# Nanobody mutations against a transposon-transfer assisting protein

The target was a transposon-transfer assisting protein from Bacillota, possibly a single domain of it.

Target sequence: MRFTDDEWMLMMLYSPGTRTGLIAELQTMQKSLTGRDRNLRRWTASLLTKLAEMTDAEYGALDLYPDE

The site combined a largely hydrophobic helical face (W8, M9, M12, L13, Y14, M29, L40, W43) with a polar loop around T34 and an acidic tail ending in D67 and E68. The binder was a 126-residue nanobody, numbered sequentially rather than by an antibody scheme.

Starting nanobody: QVQLVESGGGLVQAGGSLRLSCAASGRISSVLGFGWFRQAPGKEREIVGAIRWSDGRTYYADSVRGRVTISRDYAQNTVYLQMNSLKPEDTAVYYCAAFLNPYSPDVGPGDALLYWGQGTQVTVSS

Folding the sequences together gives this model.
Amino acid sequence: MRFTDDEWMLMMLYSPGTRTGLIAELQTMQKSLTGRDRNLRRWTASLLTKLAEMTDAEYGALDLYPDE
Amino acid sequence: QVQLVESGGGLVQAGGSLRLSCAASGRISSVLGFGWFRQAPGKEREIVGAIRWSDGRTYYADSVRGRVTISRDYAQNTVYLQMNSLKPEDTAVYYCAAFLNPYSPDVGPGDALLYWGQGTQVTVSS
């Protein structure tokens, strides 16, 4: 699964450590977004689609902090 | 609401360095992290990198990885972008952004979850 830089950023900022937890966080955020959050709305929707298409094991293999 | 003010932009020769600052004010307790973005003429705004506010962990876009460092001054509510080995392709308006926690009790109906500064121009000459 390939993620854009925006999607990597969102995963780093918002992930609670699990795929299902991140999905829940992003879904909650999606409900709160306004018209002024156009970029965040677009990035969140794209990321949710990709998270739904992957397994928990695939998610767990991601390195969210490659610069550490 | 969160207010962001960028500074430190300017004209620099290729190979040079600049340090940008982003001073944040307002509902800082609701902020999960900050991002640095840039927009060159005729292009979409793109991420440079981001920092998680609570622990200082960072992410960098591939195009700038190894040349930039994001850091914070937690006491002053300020985020920095150190840019080294600058190239003409780095010429852009640089924006600071604040990402808010949707679960924060201080975030009410109608509040934005992403706030932007006004930007600071960086011009890299060859």

Every structure and change in binding described here came from a computational model that scored predicted interfaces, and none was measured. Each round mutated the running best, initially the starting nanobody, and was compared with it.

## Round 1: D111→S

Binder D111, in CDR3, only grazed target S32, T34 and D37. With serine there, predicted binding was essentially unchanged, and the mutation was not kept. Serine just brushed target S32, suggesting that the acid had contributed little.

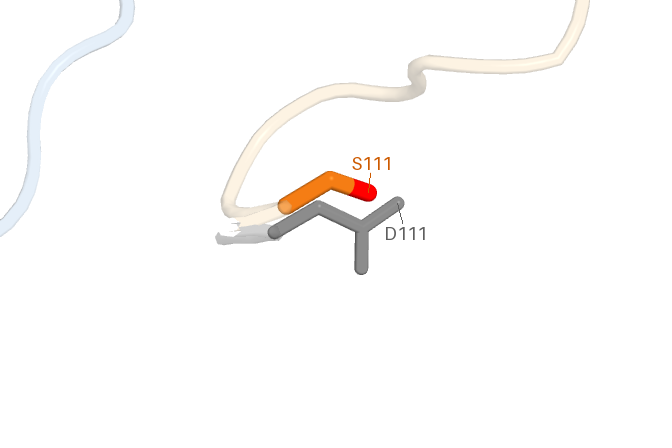
D111→S, with no target residue near enough to draw; close-ups show the old side chain in gray, the new in orange and the target in blue. Each close-up shows one of several predicted models, with close polar atoms joined by dashes; only those that persist from model to model count as bonds in the text.

## Round 2: G56→D

G56, in CDR2, had no stable contact with the target. The aspartate variant scored about level and was set aside. It found no partner either, and the small rearrangements elsewhere apparently had no net effect.

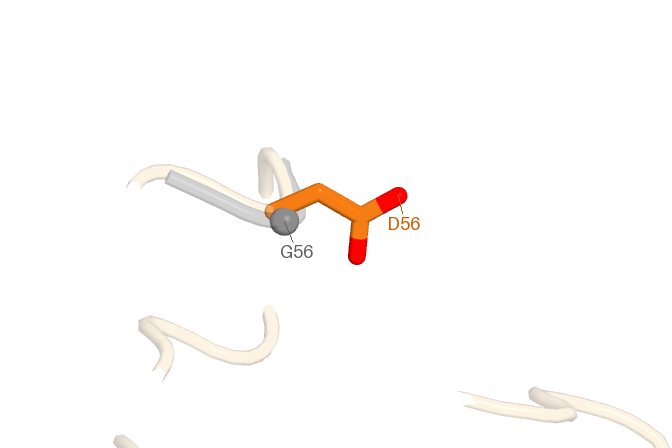
G56→D, with no target residue within drawing range.

## Round 3: R52→H and P102→Y

In CDR2, R52 hydrogen-bonded to target Y65 and the M12 backbone, while P102 in CDR3 lay against target Y14 and M29. The pair was neither superior nor inferior by the score and was dropped. Histidine traded those bonds for contact with target L13, and tyrosine bonded to target E25 while touching T28 and M29. Gains may have offset losses.

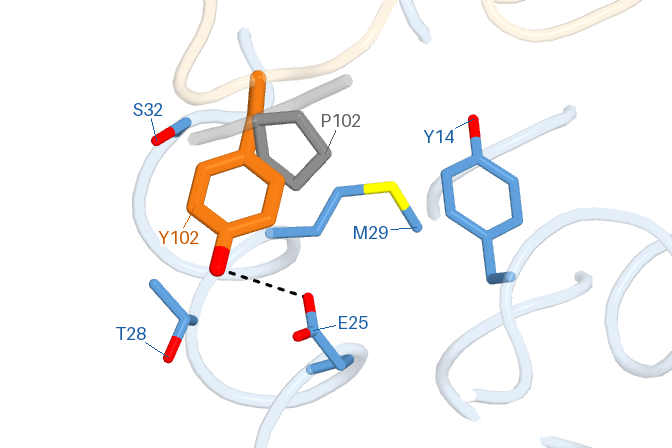
P102→Y with target Y14, E25, T28, M29 and S32.

## Round 4: Y59→M and L113→W

Y59, in CDR2, covered target W8, M9 and M12 and hydrogen-bonded to D5. L113, in CDR3, rested on target M29, S32 and L33. Predicted binding held steady, so the running best stayed. Methionine covered the same patch without the bond, and tryptophan met target M9 in a shifted pose. The bond to D5 seemed dispensable, though the shift blurred the comparison.

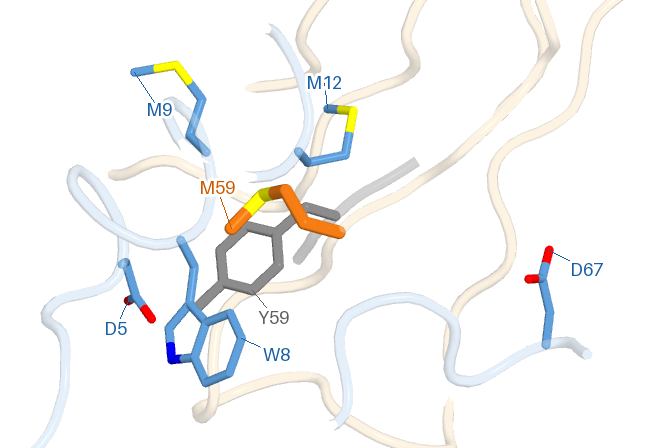
Y59→M with target D5, W8, M9, M12 and D67.

## Round 5: R52→Q and Y103→Q

R52 bonded to target M12 and Y65, and Y103 in CDR3 leaned on target E25 and T28, bonding to the latter. The score hardly moved, and neither glutamine was retained. Binder Q52 touched target M12 and L13, while binder Q103 bonded to target E25. Neither original side chain appeared essential.

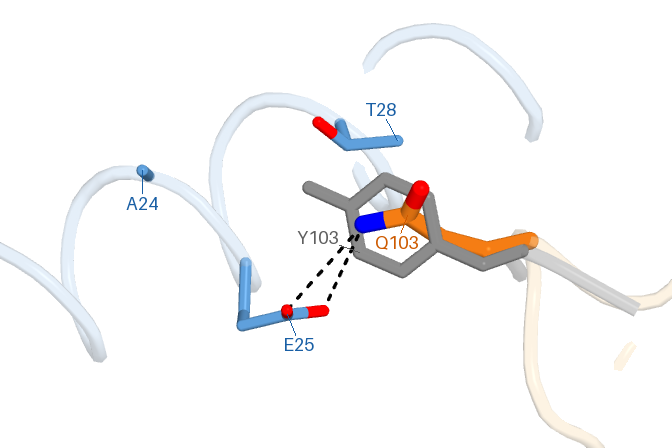
Y103→Q with target A24, E25 and T28.

## Round 6: R52→G and F99→M

This round removed the R52 side chain, with its bonds to target M12 and Y65, and replaced CDR3's F99, which sat among target M9, L13, Y14, L40 and W43. The design was far inferior by the score and was discarded. Glycine scarcely reached the target, and methionine kept only M9 and L13. Thinner coverage of the hydrophobic face was a likely cause, though either mutation could have been responsible.

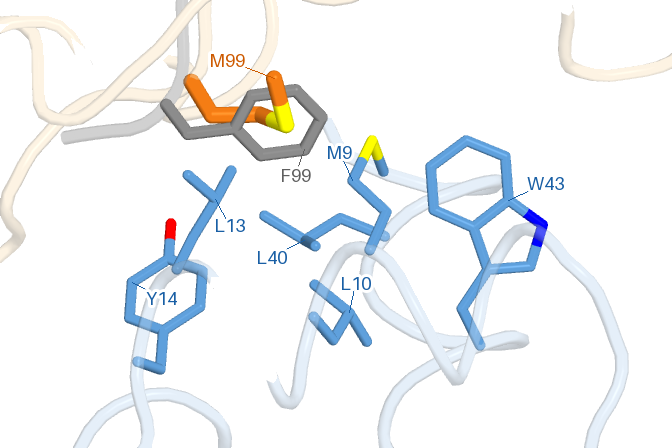
F99→M with target M9, L10, L13, Y14, L40 and W43.

## Round 7: Y103→D and L113→D

Y103 had contacted target E25 and T28, and L113 had lain on target M29, S32 and L33. The aspartates together were predicted to improve binding, and this design became the running best.

Binder D113 hydrogen-bonded to the target backbone from T34 through D37 and to the T34 side chain, while binder W116 gained a bond to target D37. A carboxylate can accept bonds from a loop's exposed amides, which may explain the gain. Binder D103 sat near the like-charged target E25 with no evident benefit, but the mutations were not tested separately.

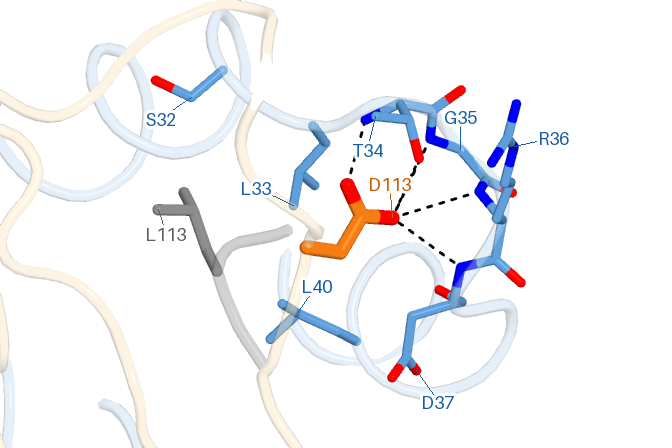
L113→D with target S32 through D37, and L40.

## Round 8: L114→V

L114, in CDR3, rested against target L40. Shortening it to valine was predicted to impair binding, so leucine stayed. Valine still touched target L40 and added D37, but binder D113 lost its bond to the target T34 backbone, and binder A50 and R52 left target L13. The β-branched side chain may have seated the loop less well, despite new contacts elsewhere.

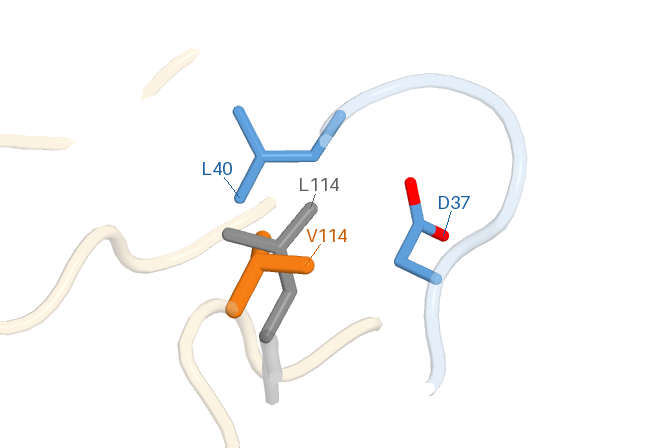
L114→V with target D37 and L40.

## Round 9: R52→Y and D113→Y

R52 touched target L13 and bonded to M12 and Y65, while D113 engaged the target's T34 loop. The double tyrosine design proved inferior by the score and was rejected. Binder Y52 kept only the L13 contact, and binder Y113 lay on target M29, S32 and L33, much as leucine had. Since position 52 had tolerated other replacements, losing the carboxylate's bonds was the more plausible cause.

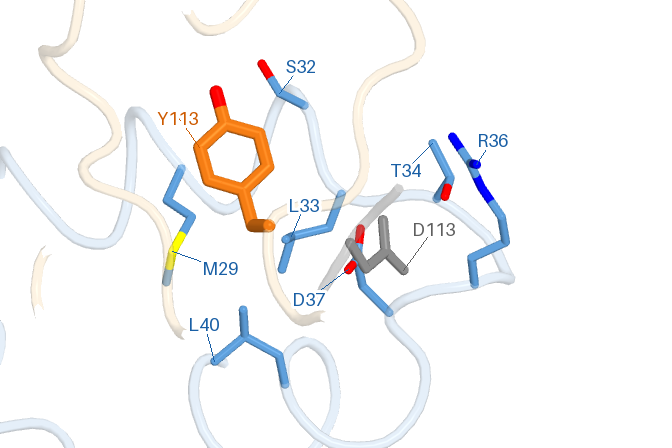
D113→Y with target M29, S32, L33, T34, R36, D37 and L40.

## Round 10: I51→T and Y59→R

I51, in CDR2, only skimmed target M12 and L13. Y59 covered target W8, M9 and M12 and bonded to D5. This combination was superior by the score, and both mutations were carried forward.

Threonine remained marginal to the interface. Arginine kept the hydrophobic contacts, added target P66 and bonded to the backbone of target D63 and L64. Its long stem could cover the helix while its tip reached the tail's carbonyls, making it the likelier contributor, although it was not isolated.

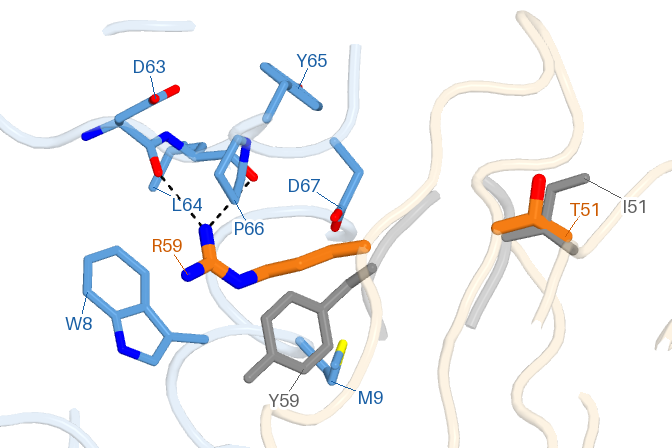
Y59→R and I51→T with target W8, M9 and D63 through D67.

## Round 11: R59→Y and D113→P

R59 bridged the target's first helix and tail, and D113 bonded along the target's T34 loop. Replacing both was predicted to impair binding, and the running best stood. Tyrosine returned to target D5, while proline lay against target M29, S32, L33 and L40. Both positions lost their bonds to target backbone, for which the new contacts apparently did not compensate.

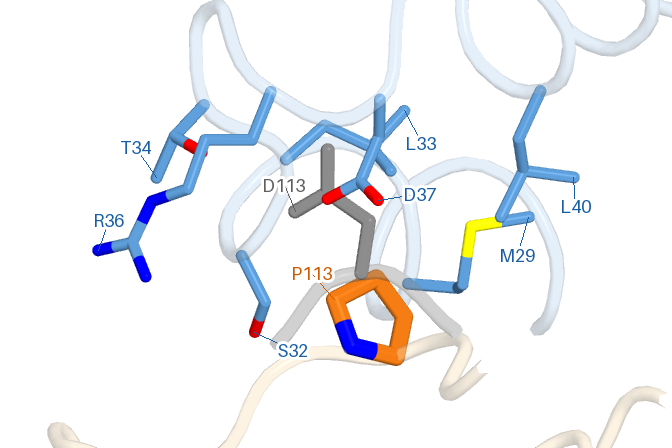
D113→P with target M29, S32, L33, T34, R36, D37 and L40.

## Round 12: L100→P

In the running best, L100 of CDR3 made only glancing contact with target Y14. Proline was predicted to improve binding and was adopted.

It touched target L40, and its backbone bonded to target Y14. Binder F99 also reached target L40, and binder G110 and D111 formed backbone bonds with target S32, although binder D113 lost its bond to the T34 backbone. Proline's restricted geometry may have held CDR3 in a shape that suited the site.

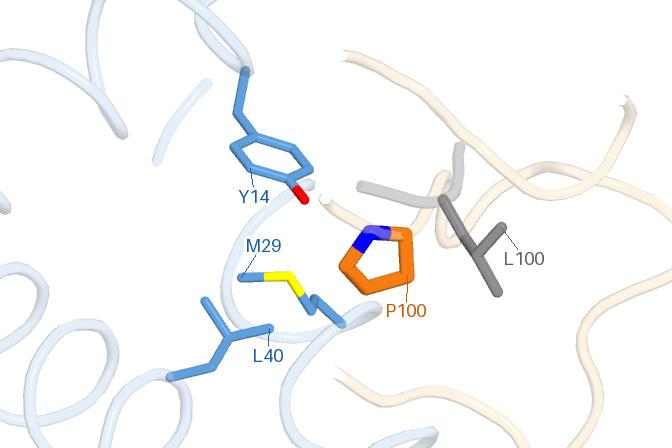
L100→P with target Y14, M29 and L40.

## Round 13: R57→Y and P102→R

R57, in CDR2, lay on target Y65 and formed a salt bridge with E68. P102 nestled against target Y14, T28 and M29. By the score, the variant was far inferior, and it was abandoned. Tyrosine spread over target M12 and the tail but could not form the salt bridge, and arginine retained only target M29. Either loss could have mattered.

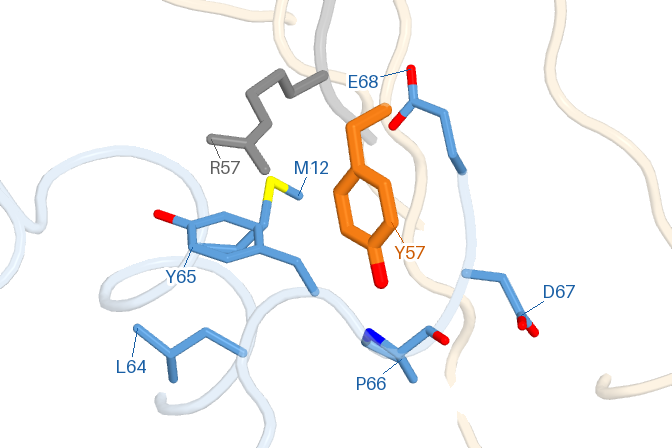
R57→Y with target M12 and L64 through E68.

## Round 14: P102→F and P109→V

P102 contacted target Y14, T28 and M29, whereas P109, further along CDR3, merely brushed target K31 and S32. The model predicted impaired binding, so both prolines remained. Phenylalanine met target Y14, M29 and S32, and valine stayed peripheral. The contacts did not explain the decline, especially as tyrosine had been tolerated at 102.

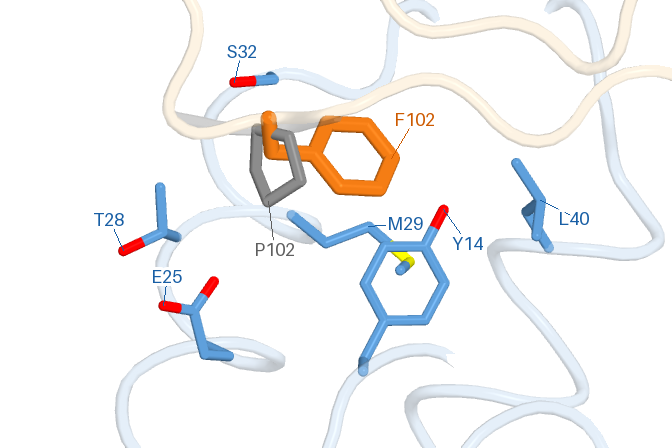
P102→F with target Y14, E25, T28, M29, S32 and L40.

## Round 15: D111→E

D111 now engaged target S32 through a backbone-to-backbone hydrogen bond. Glutamate left predicted binding about the same and was not taken up. The bond persisted, and together with the earlier serine result this suggested that the side chain mattered little.

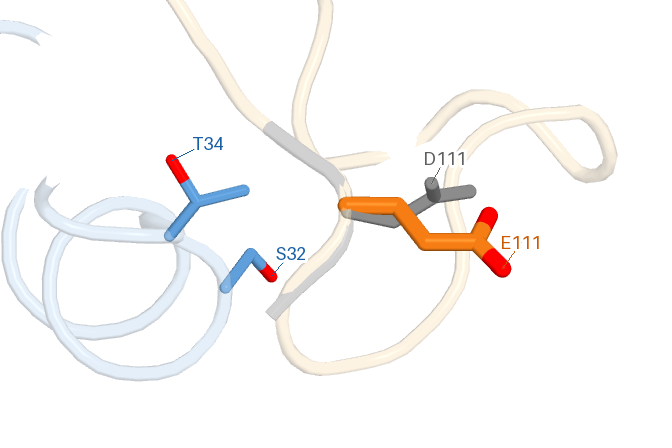
D111→E with target S32 and T34.

## Round 16: R57→W and T58→I

R57 paired with target E68 and lay on Y65, while its neighbor T58 lightly touched target M12 and the tail. The mutations were predicted to impair binding severely and were discarded. Both new side chains contacted target E68 without complementing its charge, and binder D111 and A112 lost backbone bonds to target S32. As in round 13, a large decline accompanied loss of the salt bridge, implicating it without isolating it.

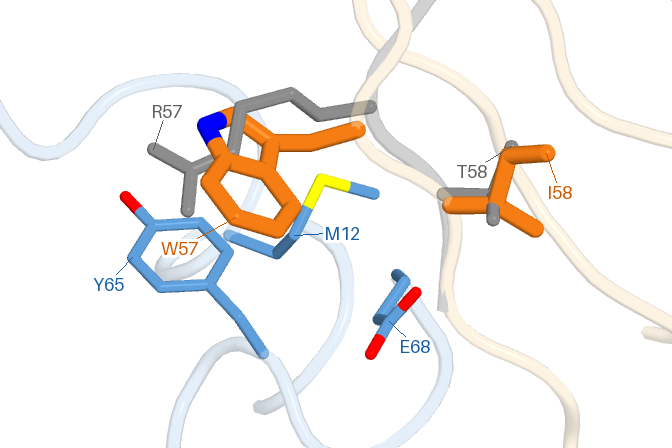
R57→W and T58→I with target M12, Y65 and E68.

## Round 17: R59→Q and D103→E

R59 bonded to the backbone of target D63 and L64, and D103 sat near target E25. The result was inferior by the score and was not kept. Glutamine preserved the hydrophobic contacts and the L64 bond but lost D63, while glutamate pressed against the like-charged E25. A looser hold on the tail, greater repulsion, or both could account for this.

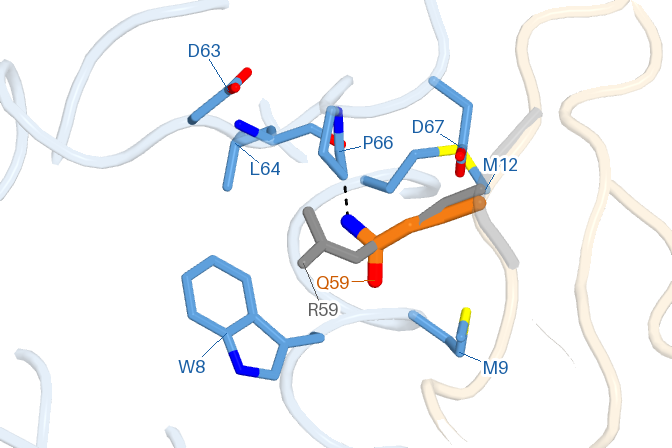
R59→Q with target W8, M9, M12, D63, L64, P66 and D67.

## Round 18: R52→G and F99→N

R52 contacted target M12, L13 and Y65, and F99 lay among target L10, L13, Y14 and L40. Predicted binding was sharply impaired, leaving the running best in place. The nanobody adopted a different pose, with glycine hardly in contact and asparagine bonding to the backbone of target M12 and S15. A small polar residue probably suited this hydrophobic patch poorly, but as in round 6 its effect was entangled with the glycine's.

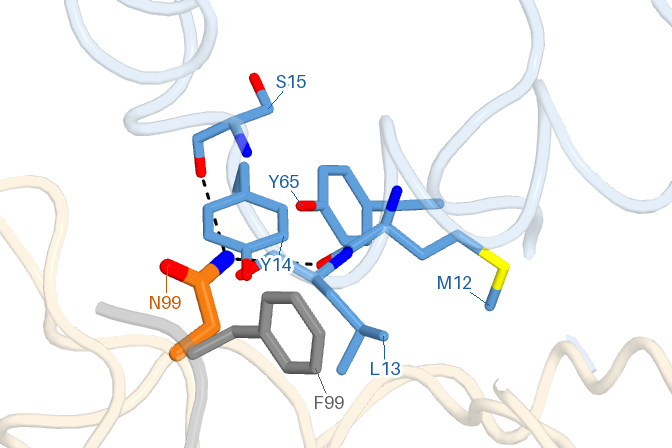
F99→N, with the old binder laid onto the new pose, beside target M12 through S15, and Y65.

## Round 19: G33→S

Binder G33, in CDR1, made slight contact with target L13. The serine variant was far inferior by the score and was rejected. Serine touched target L13 and bonded to its backbone, but the pose shifted: binder L32 left target L13 and Y14, and binder F37 left target W43. Even a small side chain seemed to crowd this spot.

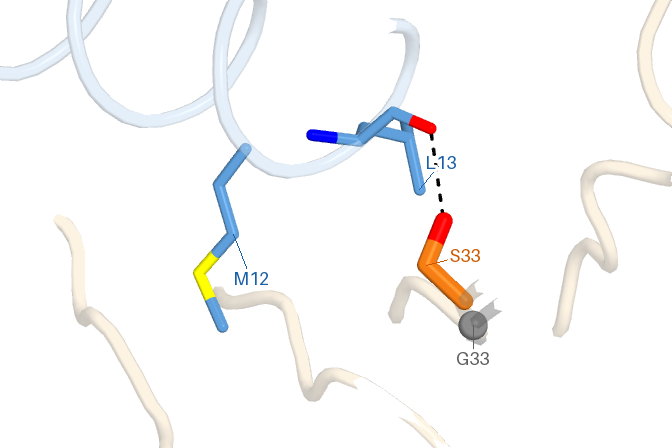
G33→S, with the old binder laid onto the new pose, beside target M12 and L13.

## The resulting design

The best design came from round 12 and carried I51→T, Y59→R, L100→P, Y103→D and L113→D. It was far superior to the start by the score, and its interface was predicted with confidence.

Final nanobody: QVQLVESGGGLVQAGGSLRLSCAASGRISSVLGFGWFRQAPGKEREIVGATRWSDGRTRYADSVRGRVTISRDYAQNTVYLQMNSLKPEDTAVYYCAAFPNPDSPDVGPGDADLYWGQGTQVTVSS

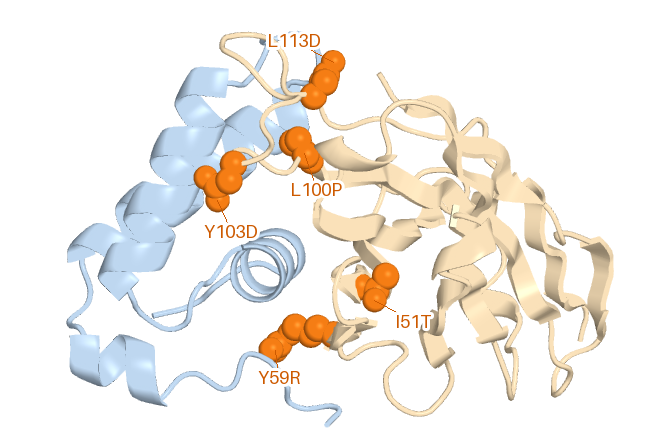
The whole final complex, with the target pale blue, the binder pale orange and side chains that differ from the start as orange spheres.

## What the predictions favor

On the target's hydrophobic face around L13, Y14 and L40, the predictions favor binder F99 and leucine rather than valine at 114, with proline at 100 and room-saving glycine at 33. At the target's tail, they favor arginine at binder 59 to reach the D63 and L64 backbone, and arginine at 57 to pair with E68. At the target's T34 loop, they favor aspartate at binder 113, while binder residues 110 to 112 meet target S32 through their backbone.

Binder positions 56 and 111 accepted the side chains tried, and 52 tolerated histidine or glutamine. The evidence for 52, 57, 59, 99 and 113 came from paired mutations and is less certain than that for 33, 100 and 114. On these predictions, the changes to avoid are adding a side chain at 33, stripping down 52 and 99 together, replacing R57 with an aromatic, and trading the hydrogen bonds of R59 and D113 for hydrophobic contact.